Side-chain swaps in an antibody Fv directed at protein O58714

The surface that this antibody covered on its target, the protein with UniProt accession O58714, was made of helices beside short strands and a connecting loop. It was rich in acidic side chains, with a few basic and hydrophobic ones among them. Every structure and verdict on binding here came from prediction, and none was checked by experiment.

Target sequence: MRVDLNSDLGESFGRYKLGLDEEVMKYITSANVACGWHAGDPLVMRKTVRLAKENDVQVGAHPGYPDLMGFGRRYMKLTPEEARNYILYQVGALYAFAKAEGLELQHVKPHGALYNAMVKEEDLARAVIEGILDFDKDLILVTLSNSRVADIAEEMGLKVAHEVFADRAYNPDGTLVPRGRPGAVIEDKEEIAERVISMVKDGGIRAINGEWVDLKVDTICVHGDNPKAVEITSYIRKVLEEEGVKIVPMKEFI

Starting Fv: VH: EVQLLESGGGLVQPGGSLRLSCAASGFTFSDYAMSWVRQAPGKGLEWVSSISGRGGKTYYADSVKGRFTISRDNSKNTLYLQMNSLRAEDTAVYYCAKDLRYYPSGYFDYWGQGTTVTVSS VL: QAVLTQPASLSASPGASASLTCTLRSGINVGTYEIYWYQQKPGSPPQYLLRYKSDSDKQQGSGVPSRFSGSKDASANAGILLISGLQSEDEADYYCMIWHSYAWVFGGGTKLTVL

Predicted structure:
Amino acid sequence: MRVDLNSDLGESFGRYKLGLDEEVMKYITSANVACGWHAGDPLVMRKTVRLAKENDVQVGAHPGYPDLMGFGRRYMKLTPEEARNYILYQVGALYAFAKAEGLELQHVKPHGALYNAMVKEEDLARAVIEGILDFDKDLILVTLSNSRVADIAEEMGLKVAHEVFADRAYNPDGTLVPRGRPGAVIEDKEEIAERVISMVKDGGIRAINGEWVDLKVDTICVHGDNPKAVEITSYIRKVLEEEGVKIVPMKEFI
Amino acid sequence: EVQLLESGGGLVQPGGSLRLSCAASGFTFSDYAMSWVRQAPGKGLEWVSSISGRGGKTYYADSVKGRFTISRDNSKNTLYLQMNSLRAEDTAVYYCAKDLRYYPSGYFDYWGQGTTVTVSS
Amino acid sequence: QAVLTQPASLSASPGASASLTCTLRSGINVGTYEIYWYQQKPGSPPQYLLRYKSDSDKQQGSGVPSRFSGSKDASANAGILLISGLQSEDEADYYCMIWHSYAWVFGGGTKLTVL
């Protein structure tokens, strides 16, 4: 059994520091690097790409809505043309720094409200996928496991990594329970560990209402925004290794 | 070949205690959830308790909560059921069942032959 | 009110079909549940037969003949185990099971007699 571990990084900007990138980089195989729209700036982007190179971590673009004030977590209605070109621009911007460090991009993972909106809006999903394909047909899209977005991407000839979340409750239909609702976020590391093992070994999890949800598991989202998140990430890696799961970049098996 | 062998049953008075064991072989024990299911004489099946592959998640039937404790020792490939404050209605054959999944899922693909517990004064 | 109700007995002839029902109590809907089925012969532990949620989400137990199948009757709020081409070795007790309120719940069982 094999799985990728991904995390959102490069989210500092200017004089503001967000996250423990150096610490979490030790435990992941794929870095989702902010592209300067929801977070990050050119200096942060360069530094984060270099940090990933130094830790042998694969680099992907983490494009989002142009919403620095809201960290890309507020829905914005985009035309298909806007969505397509916003993705192309952000992927290209991060690629410039990857190329400057002698690296290629592995993947694209949309950020925040954009990621969630694509699950609900097929026209938006197609436009985002077109933007990725305009840049490079060999990039991997990271999206919600077993989502309609994953199906659309495969139909359009884009490689897909199915993403799961061990720290988030699922609805029976395979969508995530919105943050802020009771039980939406799991914080106990032992419960998170049990969930991640079930996702990898059983190919699923129990939804918030107790129904079984089937999940395809290519990559697991992990966090590094504070010391507890890094501790949980380290523990997830340790537990998966103890269970005989190989932790390797998604490009090795997608 | 998957094999499950229950032991530790017997005659016990109400209020007493008993510990059941289930020795497992023929599969990677820690990869699968395990369950106890019981059957009173002449009656149907009743689920008792389940435990995930590493033991981090347990479930109990309401009829046994607070009295029974499921556990496992993965280094010994053994499932346990500690039964305290036994009642006459706990009289049954107790089956050890292997789940097809790591997390308790109801796919009880292999069952032991059972061990008999009789609670009688 | 029992969560699952099964008829206590059912008889059918060799070569015929038997339809075993598992009715959920009012307030819970069969459409959202996975229905598990087990067979138990006298003096033996139960054996897993199959799981049914929908025609696209079902699973046959290893070595279980295809003449065993699952379905649902939404109007009766029931899971159905169909056994076609009945054979004498199909004479057994049959149990349905669901995951409900963080517990596995068995039905009371149906004794199938093949005459």

Residues were numbered sequentially along each chain, without an antibody numbering scheme. In the starting model, heavy R101 through P104 in CDR-H3 lay across the site, CDR-H2 met target E194, E242 and E243, and light W99 rested against target R206. Each mutant was made from, and compared with, the parent sequence, meaning the best design up to that point.

The first mutant carried heavy Y107->D, at a CDR-H3 tyrosine with no steady target contact. It was probably disfavored by the calculation and was dropped. The aspartate made no steady contact either, while heavy R54 lost its salt bridge to target E243, so any harm was presumably indirect.

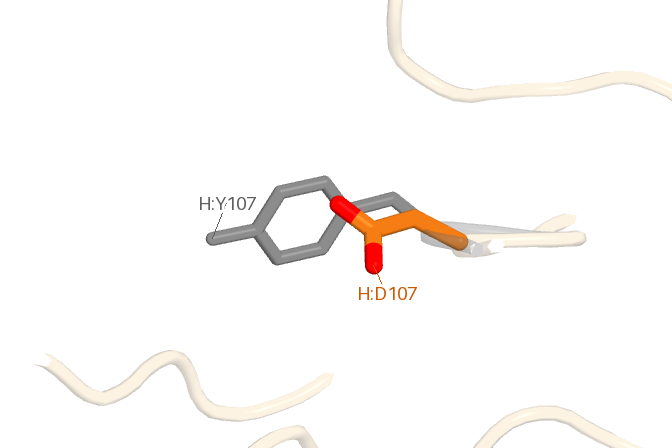
Heavy Y107->D, with the old side chain gray and the new one orange; target residues, blue in the close-ups, were too distant to draw here. Here and below, any dashes link polar atoms that lie close in one sampled model; some don't hold up in repeat predictions, and the text doesn't count them.

The second mutant combined heavy Y107->D with heavy Y103->W. Heavy Y103 had packed against target S198 and R206, with a backbone hydrogen bond to target D202. The calculation was about indifferent to the pair, and the parent sequence stood. Tryptophan kept the contacts with target S198 and D202 and reached E194, R195 and I205, but left R206. That arginine lost its hydrogen bond to heavy P104, gained a salt bridge to light E34 and lay near the like charge of heavy R101. Gains and losses may have cancelled, although heavy D107, still without a partner, complicated the comparison.

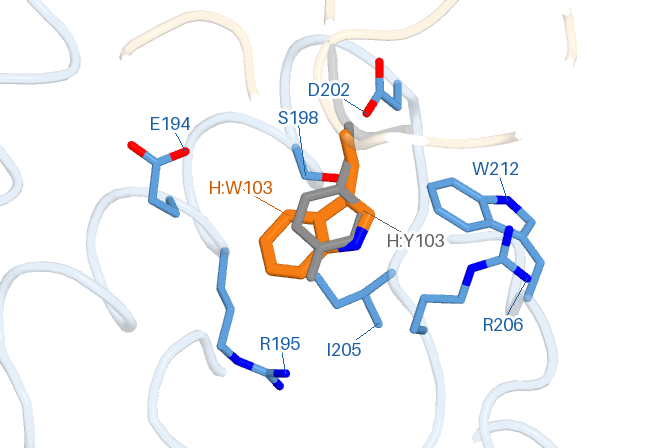
Heavy Y103->W among target E194, R195, S198, D202, I205, R206 and W212.

Next came heavy S105->T, at a CDR-H3 serine that only grazed target R206. This swap was favored by the calculation and entered the parent sequence. Threonine packed against target W212, and its extra methyl group probably offered the indole ring a nonpolar surface that serine lacked.

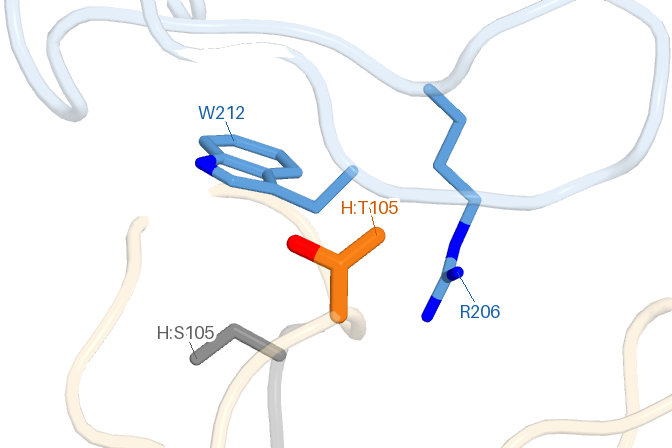
Heavy S105->T beside target R206 and W212.

Heavy G56->K and heavy R101->E were then made together. The glycine backbone had hydrogen-bonded to target E194, and the arginine had lain against target D202 and W212. The calculation strongly disfavored this mutant, and it was discarded. No reliable pose emerged from which to read new contacts. Glutamate may have been repelled by target D202, or lysine may have strained CDR-H2 where glycine had allowed flexibility.

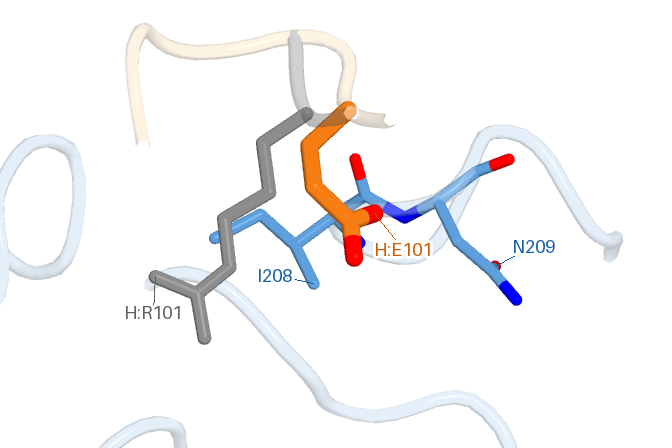
Heavy R101->E near target I208 and N209, with the old binder overlaid on the new pose.

In the fifth mutant, heavy T105->S replaced the threonine touching target W212, and heavy F108->M replaced a CDR-H3 residue with no lasting target contact. The pair was sharply disfavored and left behind. Serine merely brushed target R206 and methionine found no partner, although heavy Y103 gained contacts with target E194 and R195. Lost packing on target W212 could have contributed, as could altered support for the base of the loop.

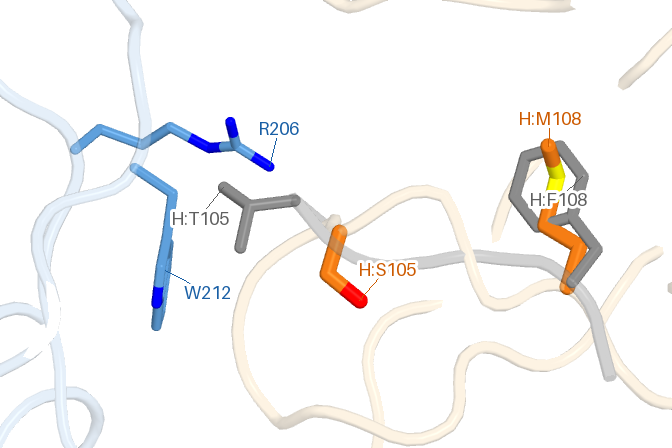
Heavy T105->S and F108->M with target R206 and W212.

The same heavy T105->S swap beside target W212 was next paired with heavy G55->S, at a CDR-H2 glycine that did not engage the target. This too was strongly disfavored by the calculation, so the parent sequence kept its threonine. The Fv could not be placed with confidence. Glycine permits backbone angles that serine adopts poorly, which offered one possible reason, but neither swap could be blamed alone.

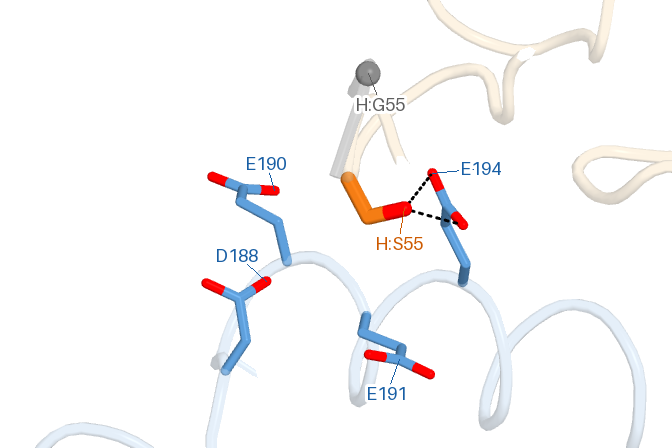
Heavy G55->S near target D188, E190, E191 and E194, with the old binder overlaid on the new pose.

The seventh mutant changed CDR-L3 through light S101->D and Y102->S. The serine had made no steady contact, and the tyrosine had just brushed target I208. The calculation favored the pair, and both swaps were carried forward. Neither new residue held a target contact, so the contacts did not explain the gain.

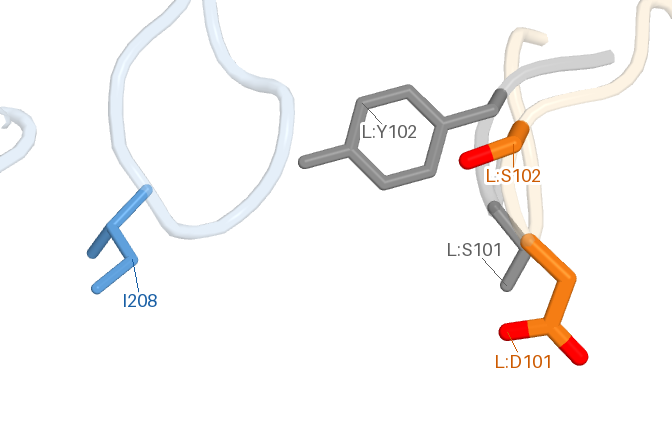
Light S101->D and Y102->S with target I208.

Heavy S35->H followed, at a CDR-H1 position without steady target contact. It was neither favored nor disfavored, and was not retained. The larger histidine likewise stayed clear of the target.

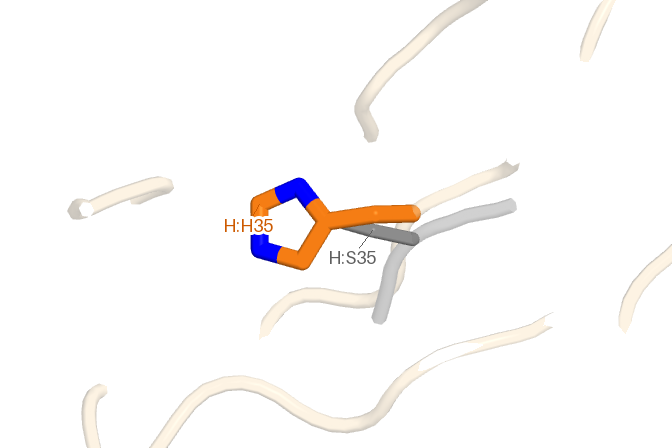
Heavy S35->H, with no target residue near enough to draw.

The ninth mutant combined heavy Y59->E in CDR-H2, heavy T105->S and light D101->S. Of the old residues, only the threonine had a steady partner, target W212. Strongly disfavored by the calculation, the combination was set aside. Its pose was too uncertain to reveal contacts or to show which swap was responsible.

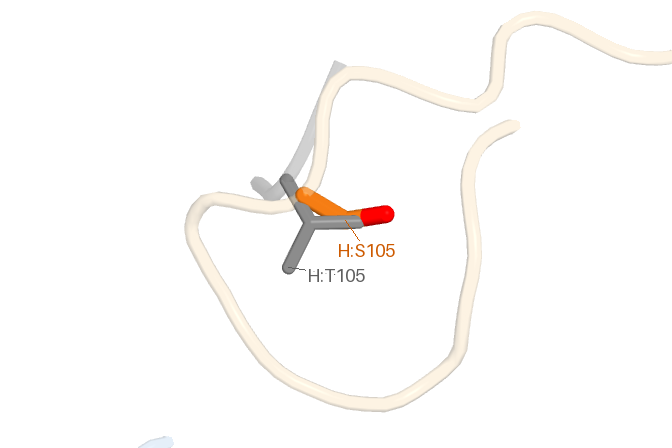
Heavy T105->S, with the old binder overlaid on the new pose and no target residue near enough to draw.

Heavy S35->H and T105->S were then joined by light H100->P in CDR-L3. Again only the threonine, against target W212, had made a lasting contact. The result was about level with the parent sequence, which stayed in place. Serine grazed target R206, and neither the new histidine nor the proline engaged the target. Losing the threonine was evidently tolerable in this setting.

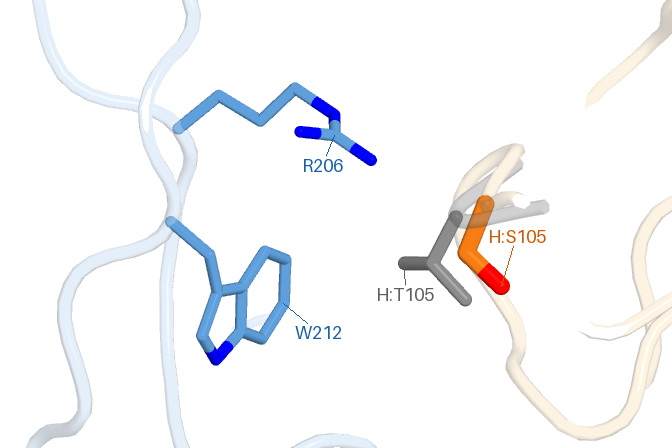
Heavy T105->S in the tenth mutant, beside target R206 and W212.

A related mutant carried heavy S35->H, heavy T105->S and light D101->S, replacing the partner of target W212 and two noncontacting residues. The calculation showed no clear preference, and the parent sequence was kept. Of the new residues, only heavy S105 touched the target, faintly at R206. Light D101 thus appeared dispensable here.

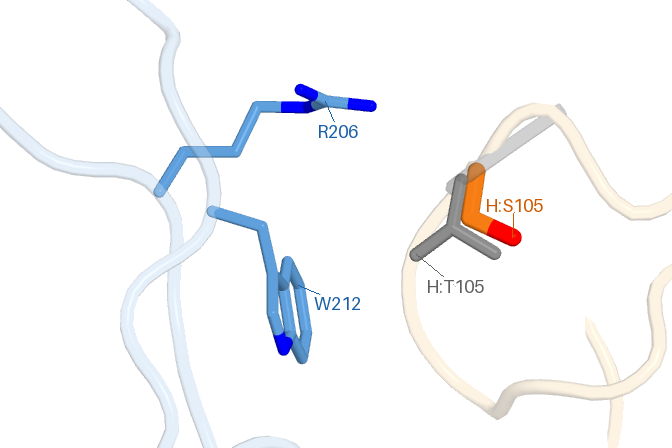
Heavy T105->S in the eleventh mutant, beside target R206 and W212.

The twelfth mutant brought together heavy S35->H, Y59->E and T105->S. The old serine and tyrosine had lacked steady partners, while the threonine had rested on target W212. This combination was favored by the calculation and became the parent sequence. Heavy E59 formed a salt bridge with target R206, which heavy S105 only brushed, and heavy H35 made no steady contact.

The new charge pair was a plausible source of the gain, yet the ninth mutant had also contained heavy E59 and fared badly. It had lacked heavy H35 and light D101, so the glutamate's value seemed to depend on its surroundings. Every return to heavy S105 had also been tolerated with heavy H35 and strongly disfavored without it. The histidine may have supported the loops, though accompanying swaps left this unproven.

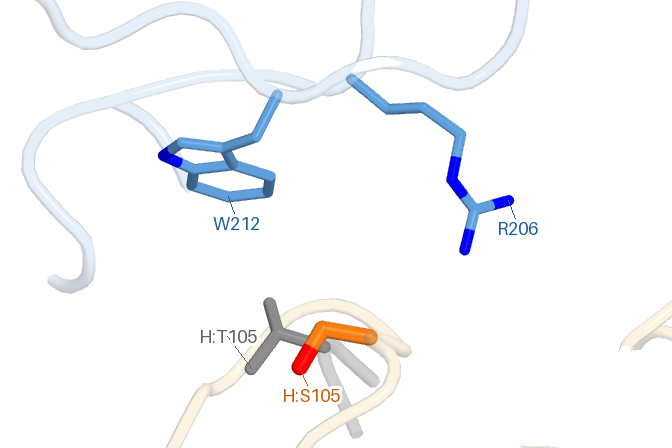
Heavy T105->S in the twelfth mutant, beside target R206 and W212.

Light W99->E then replaced the CDR-L3 tryptophan lying against target R206 and G210. The calculation disfavored it by a wide margin, and the tryptophan stayed. No dependable pose was found. Although glutamate can pair with arginine, it probably could not replace the broad ring on which that side chain had rested.

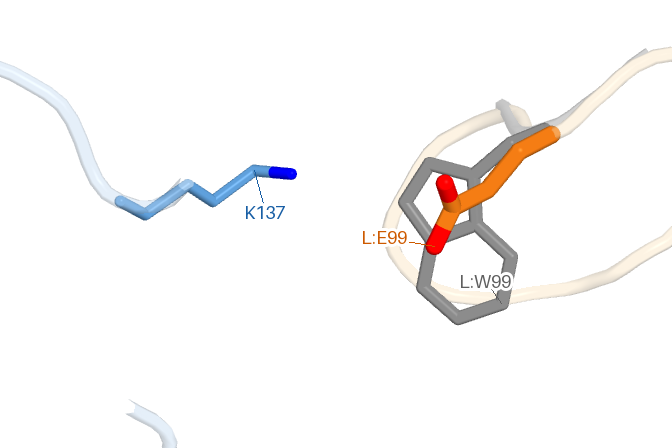
Light W99->E near target K137, with the old binder overlaid on the new pose.

Another mutant paired heavy R101->K with heavy Y102->N. The arginine had touched target D202 and W212. The tyrosine had packed along target E194, I197, S198 and K201, hydrogen-bonding to E194 and, through its backbone, to D202. The calculation rated the mutant about equal, and it was not adopted. Its pose, however, was different: lysine lay against target E252, and asparagine only skimmed target D56 and E252. The tie therefore gave no evidence that these side chains suited the original site.

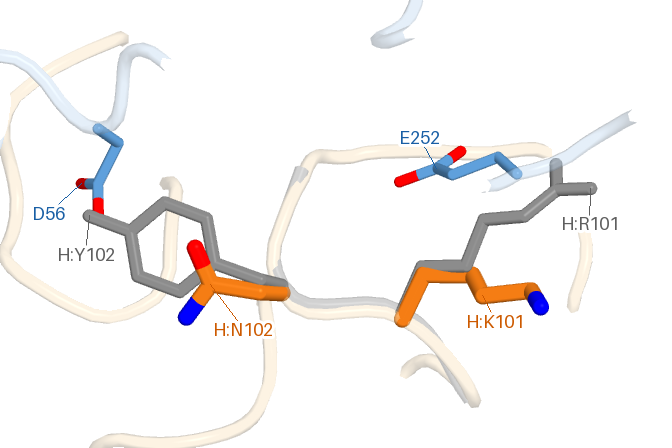
Heavy R101->K and Y102->N near target D56 and E252, with the old binder overlaid on the new pose.

The best design overall was the twelfth mutant, which differed from the start by heavy S35->H and Y59->E and light S101->D and Y102->S. It was strongly favored over the starting Fv by the calculation, and its interface was predicted with confidence.

Final Fv: VH: EVQLLESGGGLVQPGGSLRLSCAASGFTFSDYAMHWVRQAPGKGLEWVSSISGRGGKTEYADSVKGRFTISRDNSKNTLYLQMNSLRAEDTAVYYCAKDLRYYPSGYFDYWGQGTTVTVSS VL: QAVLTQPASLSASPGASASLTCTLRSGINVGTYEIYWYQQKPGSPPQYLLRYKSDSDKQQGSGVPSRFSGSKDASANAGILLISGLQSEDEADYYCMIWHDSAWVFGGGTKLTVL

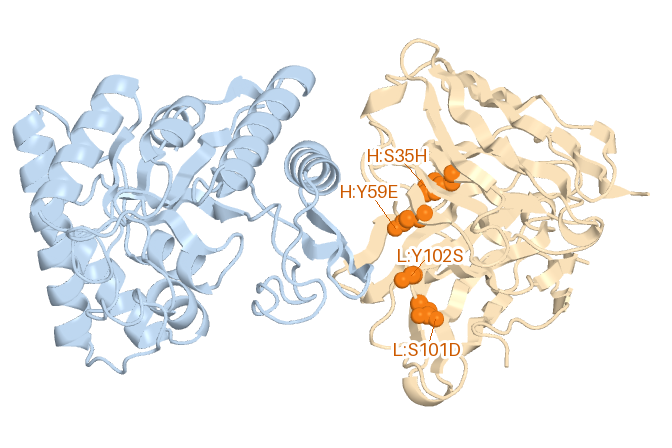
The final complex, with the target pale blue, the binder pale orange and side chains that differed from the start as orange spheres.

Taken together, the predictions favored an interface carried by aromatic side chains: heavy Y102 along the target helix from E194 to K201, heavy Y103 against target S198 and R206, and light W99 against target R206 and G210. Around them, the preferred design matched charges, with heavy R54 facing target E242 and E243, light K53 facing target E211, heavy D31 facing target K201 and heavy E59 facing target R206. Small heavy S52 and G56 hydrogen-bonded to target E194, and the long heavy R101 covered target D202 and W212. At heavy 105 the predictions favored threonine, or serine when heavy H35 and E59 accompanied it, and they preferred the small polar pair of light D101 and S102. They argued against trading light W99 for an acid and, less certainly because the swaps came in groups, against an acid at heavy 101 or the replacement of heavy G55, G56 or F108.